A binder for this site on the tail fibers protein has to satisfy two kinds of chemistry at once. Aromatic and aliphatic side chains, which favor burial, lie among lysines, a histidine and small polar residues, which need new partners if water is displaced. The starting binder is a helical miniprotein of 83 residues that meets this surface with its second and fourth helices. None of these binders has been made or assayed, and all structures and binding effects are computed.

Target sequence: MQHEIKTEIDKRTFLEKNKTVTLMHYSTKNGSSEFWRVNIDSKDQGTSIPFDSENLARAVFQSHVKF

Starting binder sequence: SDEEVERKARALFNFFASRKGADIGVFVEKLMRLFKEVSGSARAVKRVREILDEAASSGGLNPQMYAIALSLIRELEEENAAQ

In silico complex, binder last:
């Protein structure tokens, strides 16, 4: 998370469920290191799951959107 | 059946508990299938959560897989609590 440029790739908000699912990308300025996070924020809880694969992060993001 | 759900949960978590570099995509697909099967039963959700926590505490399920499973089952627990 440190030394990074962060980019929000996608976000879905479900106001009736008080749920927000966010796909984030983090990289160093020169692109030498990168990772992704899926953030799941709900009424009482927040969870952030790191990934080293965009495809996997995107799959987990979609699972929470569809769920 | 409740017994079948428990066996599926144990099988799933035990299978992925010992794997390095596990195929997380396959894990997520199986999780969603299992969790949707139990979504209508607060009792079943509670039992699956207990099995998940047992798998994690026994040291077999890696932190990333536990976090993924926990994030999905918390959504079911919150839905059940809202009723």

## Variant 1: Leu72 to Met, Arg74 to Gln

Changing Leu72 to Met and Arg74 to Gln, both in helix 4, is predicted to hurt binding. In the starting design, Leu72 rests against target His64 and Phe67, while Arg74 hydrogen-bonds to target Gln45 and Thr47. The variant cannot be placed reliably on the target, so neither mutation can be singled out. The starting sequence remains the working design.

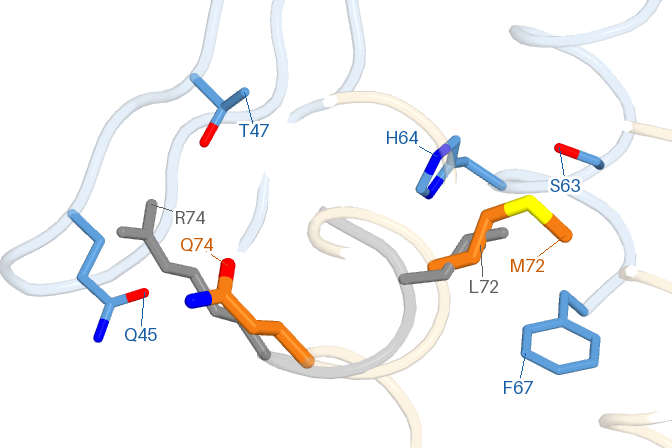
Leu72 to Met and Arg74 to Gln, with old side chains in gray, new ones in orange, and target Gln45, Thr47, His64 and Phe67 in blue. Dashes in these pictures mark polar contacts in a single prediction; only those that persist from model to model count as bonds in the text.

## Variant 2: Leu72 to Phe

Taken on its own, Leu72 to Phe appears to favor predicted binding strongly. The ring keeps leucine's contacts with target His64 and Phe67 and also reaches Ser63. Nearby, binder Glu75 shifts its packing from target Lys19 to Ile40, and binder Lys36 leaves target Phe67. A larger, flat side chain probably covers this ring-lined patch more completely. Phe72 enters the working design.

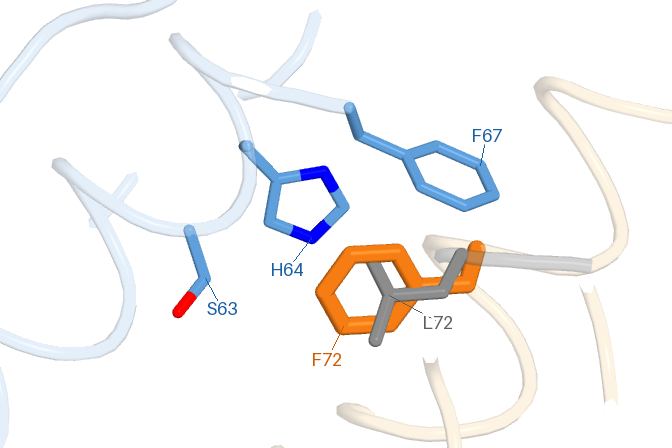
Leu72 to Phe beside target Ser63, His64 and Phe67.

## Variant 3: Gln64 to Tyr, Ser71 to Leu

The binder is modified through Gln64 to Tyr and Ser71 to Leu, and its predicted affinity falls sharply. In helix 4 of the working design, Gln64 hydrogen-bonds to the backbone of target Pro50 and touches Phe51, while Ser71 lies against target Thr47 and hydrogen-bonds to His64. The variant yields no dependable model of the complex. Added bulk and lost hydrogen bonds are both plausible causes, and neither mutation is kept.

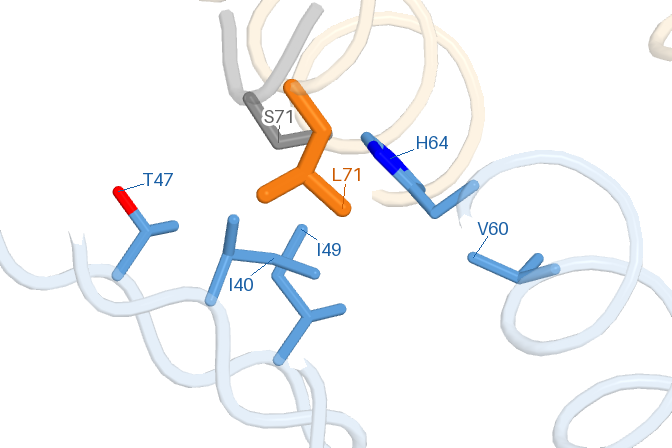
Ser71 to Leu among target Thr47, Ile49, Val60 and His64.

## Variant 4: Leu12 to Phe, Glu75 to Ala

As a result of Leu12 to Phe and Glu75 to Ala, computed affinity decreases. Position 12, in helix 1, has no consistent target contact with either side chain. Glu75, in helix 4, forms a salt bridge with target Lys19, hydrogen-bonds to His64 and lies against Ile40 and Phe67. Alanine retains only the Phe67 contact. This makes position 75 the likelier cause, although the pair alone cannot establish it. Both mutations are dropped.

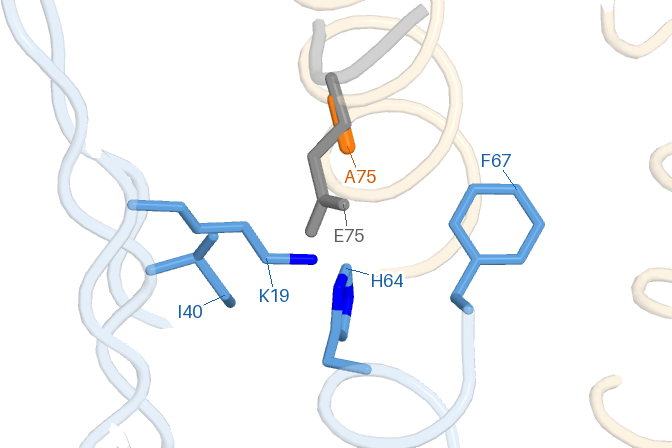
Glu75 to Ala with target Lys19, Ile40, His64 and Phe67.

## Variant 5: Glu75 to Ser, Leu76 to Val

The variant carrying Glu75 to Ser and Leu76 to Val shows poorer predicted binding. Both new residues still touch target Phe67, but serine loses glutamate's links to target Lys19, Ile40 and His64. Its short, uncharged side chain seems a poor substitute for a carboxylate. The smaller Val76 may also contribute, as may the loss of contact between binder Ile68 and target Phe51. The working design is unchanged.

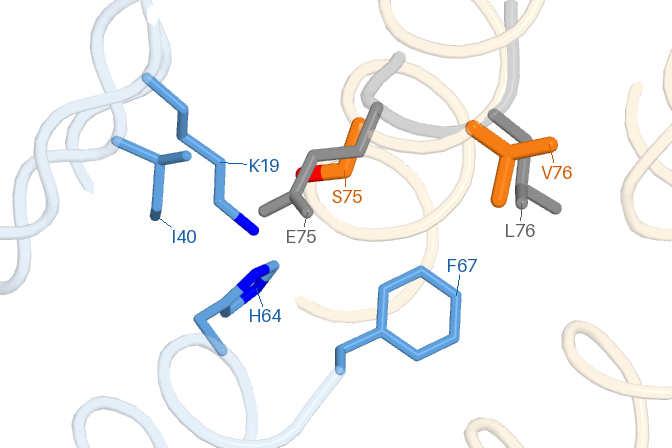
Glu75 to Ser and Leu76 to Val near target Lys19, Ile40, His64 and Phe67.

## Variant 6: Gln64 to Arg

The Gln64 to Arg change hurts modelled binding. Arginine stays against target Phe51 and gains a salt bridge with Asp52, but gives up the hydrogen bond to the Pro50 backbone. Charged groups are costly to strip of water, so the new ion pair may return less than a well-placed neutral amide does. Gln64 is retained.

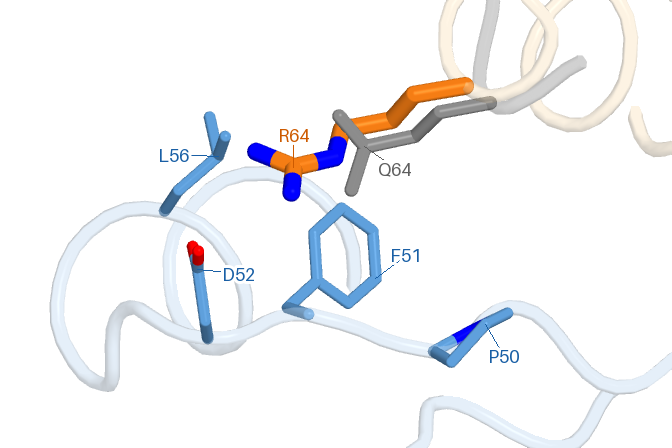
Gln64 to Arg beside target Pro50, Phe51 and Asp52.

## Variant 7: Glu75 to Ala

Taken on its own, Glu75 to Ala appears to disfavor binding in the prediction. Alanine again touches only target Phe67, without the Lys19 salt bridge, the His64 hydrogen bond or the packing against Ile40. Removing this glutamate is therefore enough to cause a decline like that of variant 4, with no change at position 12. Glu75 stays.

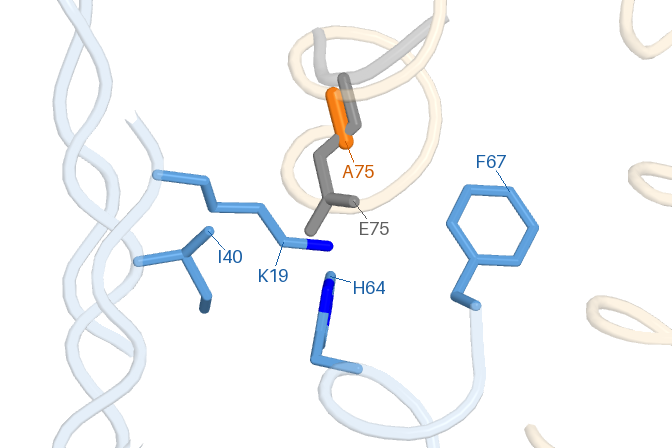
The single mutation Glu75 to Ala, facing target Lys19, Ile40, His64 and Phe67.

## Variant 8: Glu75 to Lys

With Glu75 to Lys as the modification, the binder's expected affinity falls steeply. Lysine lies against target His64 and Phe67 and hydrogen-bonds to their backbone, but it brings a positive charge close to target Lys17 and Lys19. Replacing attraction with repulsion would explain why this costs more than removing the charge with alanine. The mutation is not kept.

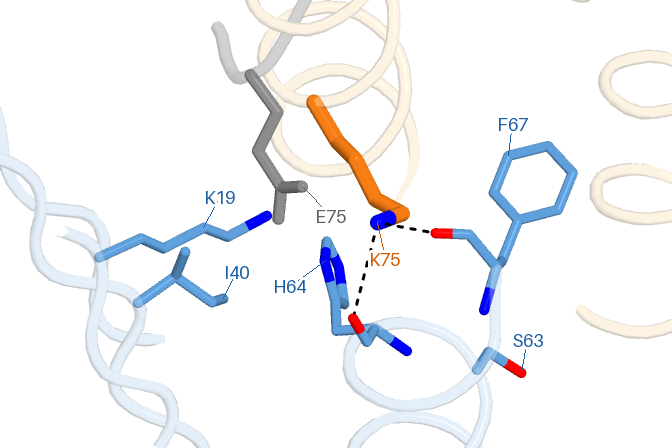
Glu75 to Lys with target Lys19, His64 and Phe67.

## Variant 9: Ile24 to Lys, Glu78 to Asp

After Ile24 to Lys and Glu78 to Asp, predicted affinity roughly holds. In helix 2, lysine gives up isoleucine's contact with target Leu56. In helix 4, aspartate preserves the hydrogen bonds to target Ser42 and Gln45, though it no longer packs against the latter. The lost contacts may matter little, or may be offset as binder Ile68 meets target Val60 and binder Glu75 settles against target Lys19. The working design stays as it is.

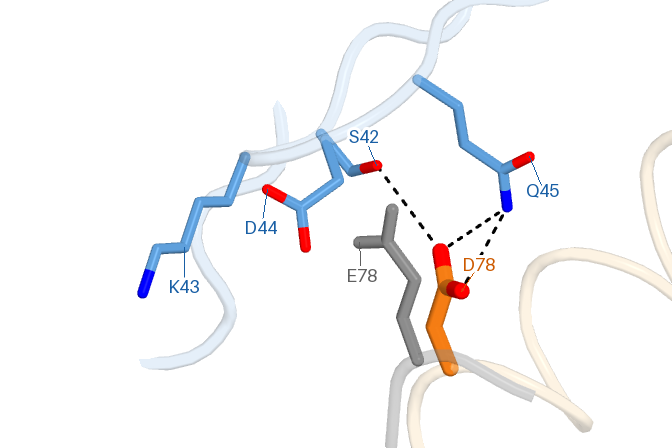
Glu78 to Asp alongside target Ser42, Lys43, Asp44 and Gln45.

## Variant 10: Gln64 to Arg, Arg74 to Gln

The variant combining Gln64 to Arg with Arg74 to Gln shows much poorer computed binding. Arg64 again trades the bond to the target Pro50 backbone for a salt bridge with Asp52. Gln74 keeps a hydrogen bond to target Thr47 but loses both the packing and the backbone hydrogen bond with Gln45. The decline exceeds that of Arg64 alone, which suggests that the long Arg74 side chain contributes. Neither mutation is adopted.

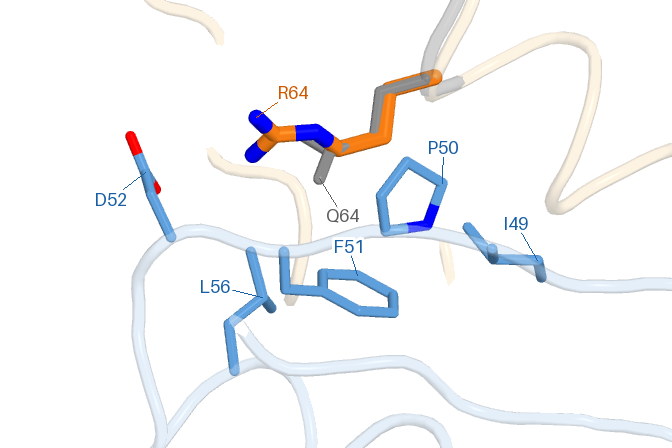
Gln64 to Arg near target Ile49, Pro50, Phe51 and Asp52.

## Variant 11: Ile68 to His, Arg74 to Leu

Changing Ile68 to His and Arg74 to Leu is predicted to hurt binding severely. Ile68, in helix 4, sits against the hydrophobic target residues Ile49 and Phe51. Histidine instead contacts target Val60 and His64 and hydrogen-bonds to Ser63 and His64. Leu74 only grazes target Gln45 and Thr47, the partners of arginine. The new polar contacts apparently fail to repay the combined losses, and the pair is discarded.

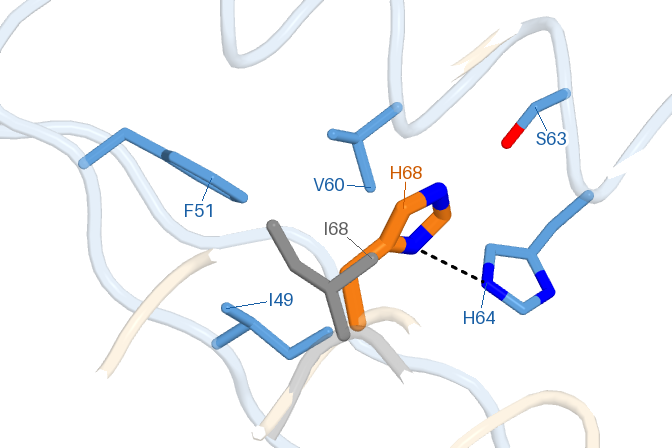
Ile68 to His among target Ile49, Phe51, Val60, Ser63 and His64.

## Variant 12: Gly25 to Leu, Phe72 to Ala

Taken together, Gly25 to Leu and Phe72 to Ala appear to disfavor predicted binding strongly. Gly25, in helix 2, only brushes target Leu56, whereas Phe72 covers target Ser63, His64 and Phe67. No trustworthy bound arrangement emerges for the variant. A penalty for removing the ring would agree with variant 2, but crowding by Leu25 cannot be excluded. Gly25 and Phe72 remain.

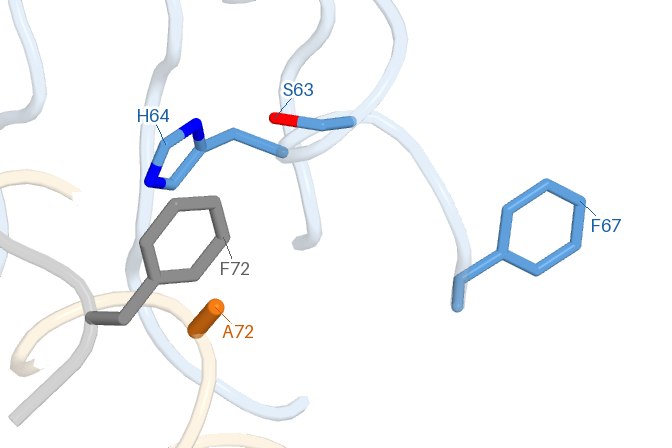
Phe72 to Ala opposite target Ser63, His64 and Phe67.

## Variant 13: Arg74 to Tyr, Glu75 to Asp

The binder is altered through Arg74 to Tyr and Glu75 to Asp, and its modelled affinity falls. Tyrosine leans on target Gln45 but makes neither of the hydrogen bonds to Gln45 and Thr47. Aspartate keeps the salt bridge to target Lys19 and the bond to His64, yet no longer reaches Ile40. Either the missing bonds or the shorter acid could be responsible, and neither mutation is carried forward.

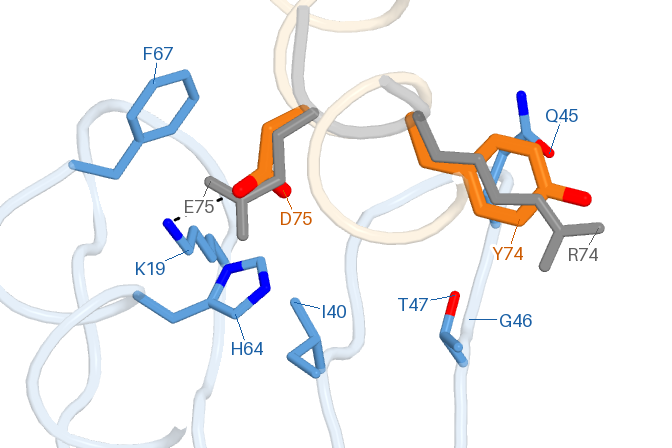
Arg74 to Tyr and Glu75 to Asp with target Lys19, Ile40, Gln45, Thr47 and His64.

## Variant 14: Glu78 to Arg

Following Glu78 to Arg, expected affinity holds about level. Arginine rests against target Ser42 without glutamate's hydrogen bonds to Ser42 and Gln45. In contrast to position 75, this position tolerates charge reversal, perhaps because water readily replaces hydrogen bonds to a target loop. The working design keeps Glu78.

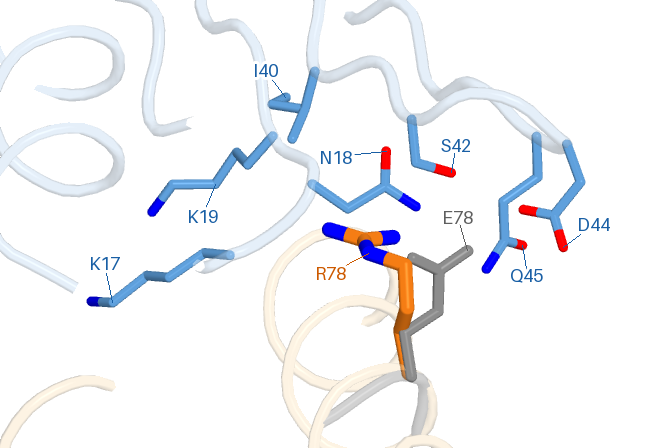
Glu78 to Arg near target Lys17, Lys19, Ser42 and Gln45.

## Variant 15: Met32 to Val, Phe35 to Leu

The variant with Met32 to Val and Phe35 to Leu shows better predicted binding. Both helix 2 positions still touch target Phe67, although valine lacks methionine's contact with Ser63, and binder Lys36 returns to Phe67. Smaller hydrophobic side chains may let the helix fit more comfortably around the target ring, but the contacts give no clear explanation and the two effects are not separated. Both mutations join the working design.

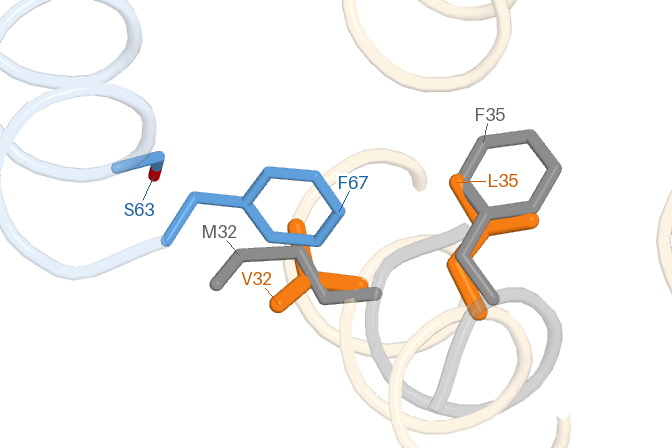
Met32 to Val and Phe35 to Leu beside target Ser63 and Phe67.

## Variant 16: Ser39 to Arg, Ala67 to Trp

Changing Ser39 to Arg and Ala67 to Trp helps computed binding. Ser39, in a binder loop, has no stable target contact, whereas arginine reaches target Phe67 as binder Lys36 leaves it. In helix 4, Ala67 scarcely meets target Ile49, while tryptophan packs against it and binder Ser71 loses its contact there. The added packing presumably outweighs the approach of Arg39 to the like-charged target Lys17, though neither mutation can be credited alone. Both are kept.

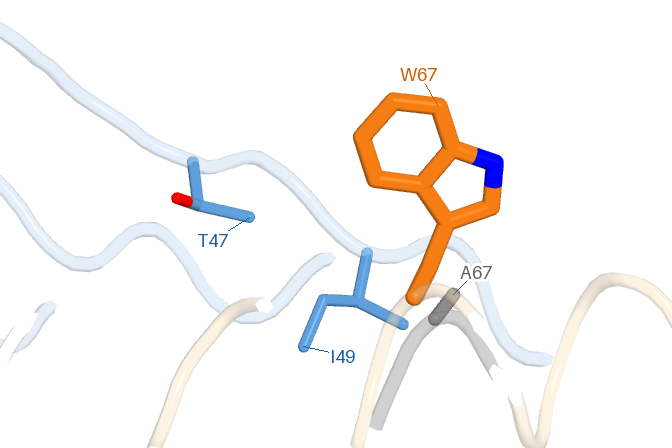
Ala67 to Trp next to target Thr47 and Ile49.

## What the predictions favor

The best design overall carries Met32 to Val, Phe35 to Leu, Ser39 to Arg, Ala67 to Trp and Leu72 to Phe. It is predicted to bind far better than the starting design, with a confidently modelled interface.

Final binder sequence: SDEEVERKARALFNFFASRKGADIGVFVEKLVRLLKEVRGSARAVKRVREILDEAASSGGLNPQMYWIALSFIRELEEENAAQ

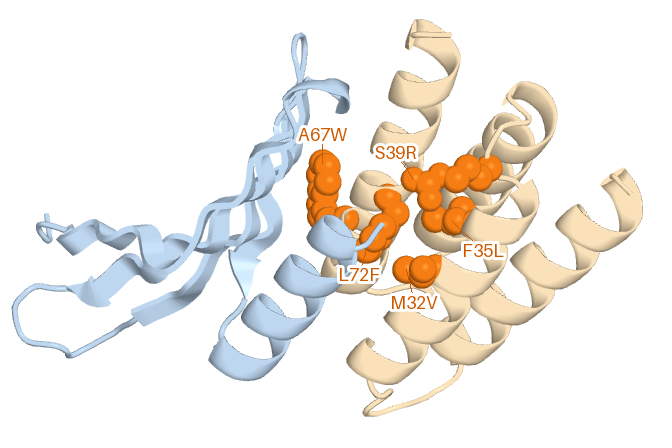
The final complex, with the target in pale blue, the binder in pale orange and side chains that differ from the start as orange spheres.

The predictions favor an interface carried mainly by helix 4. The clearest preferences are an aromatic ring at binder position 72, over target Ser63, His64 and Phe67, and a glutamate at 75, paired with target Lys19 and His64. Glutamine is preferred to arginine at binder position 64. Evidence from paired mutations also supports keeping a hydrophobic Ile68, a small polar Ser71 and a long, hydrogen-bonding Arg74. Around this core, Val32 with Leu35, and Arg39 with Trp67, are favored as pairs that supply packing against target Phe67 and Ile49. Binder position 78, and probably 24, is more permissive.

The changes to avoid are a positive or small neutral residue at binder position 75 and, on less direct evidence, removal of the ring at 72 or a polar replacement at 68. A new salt bridge or hydrogen bond is not expected to help reliably when it displaces a contact that already fits.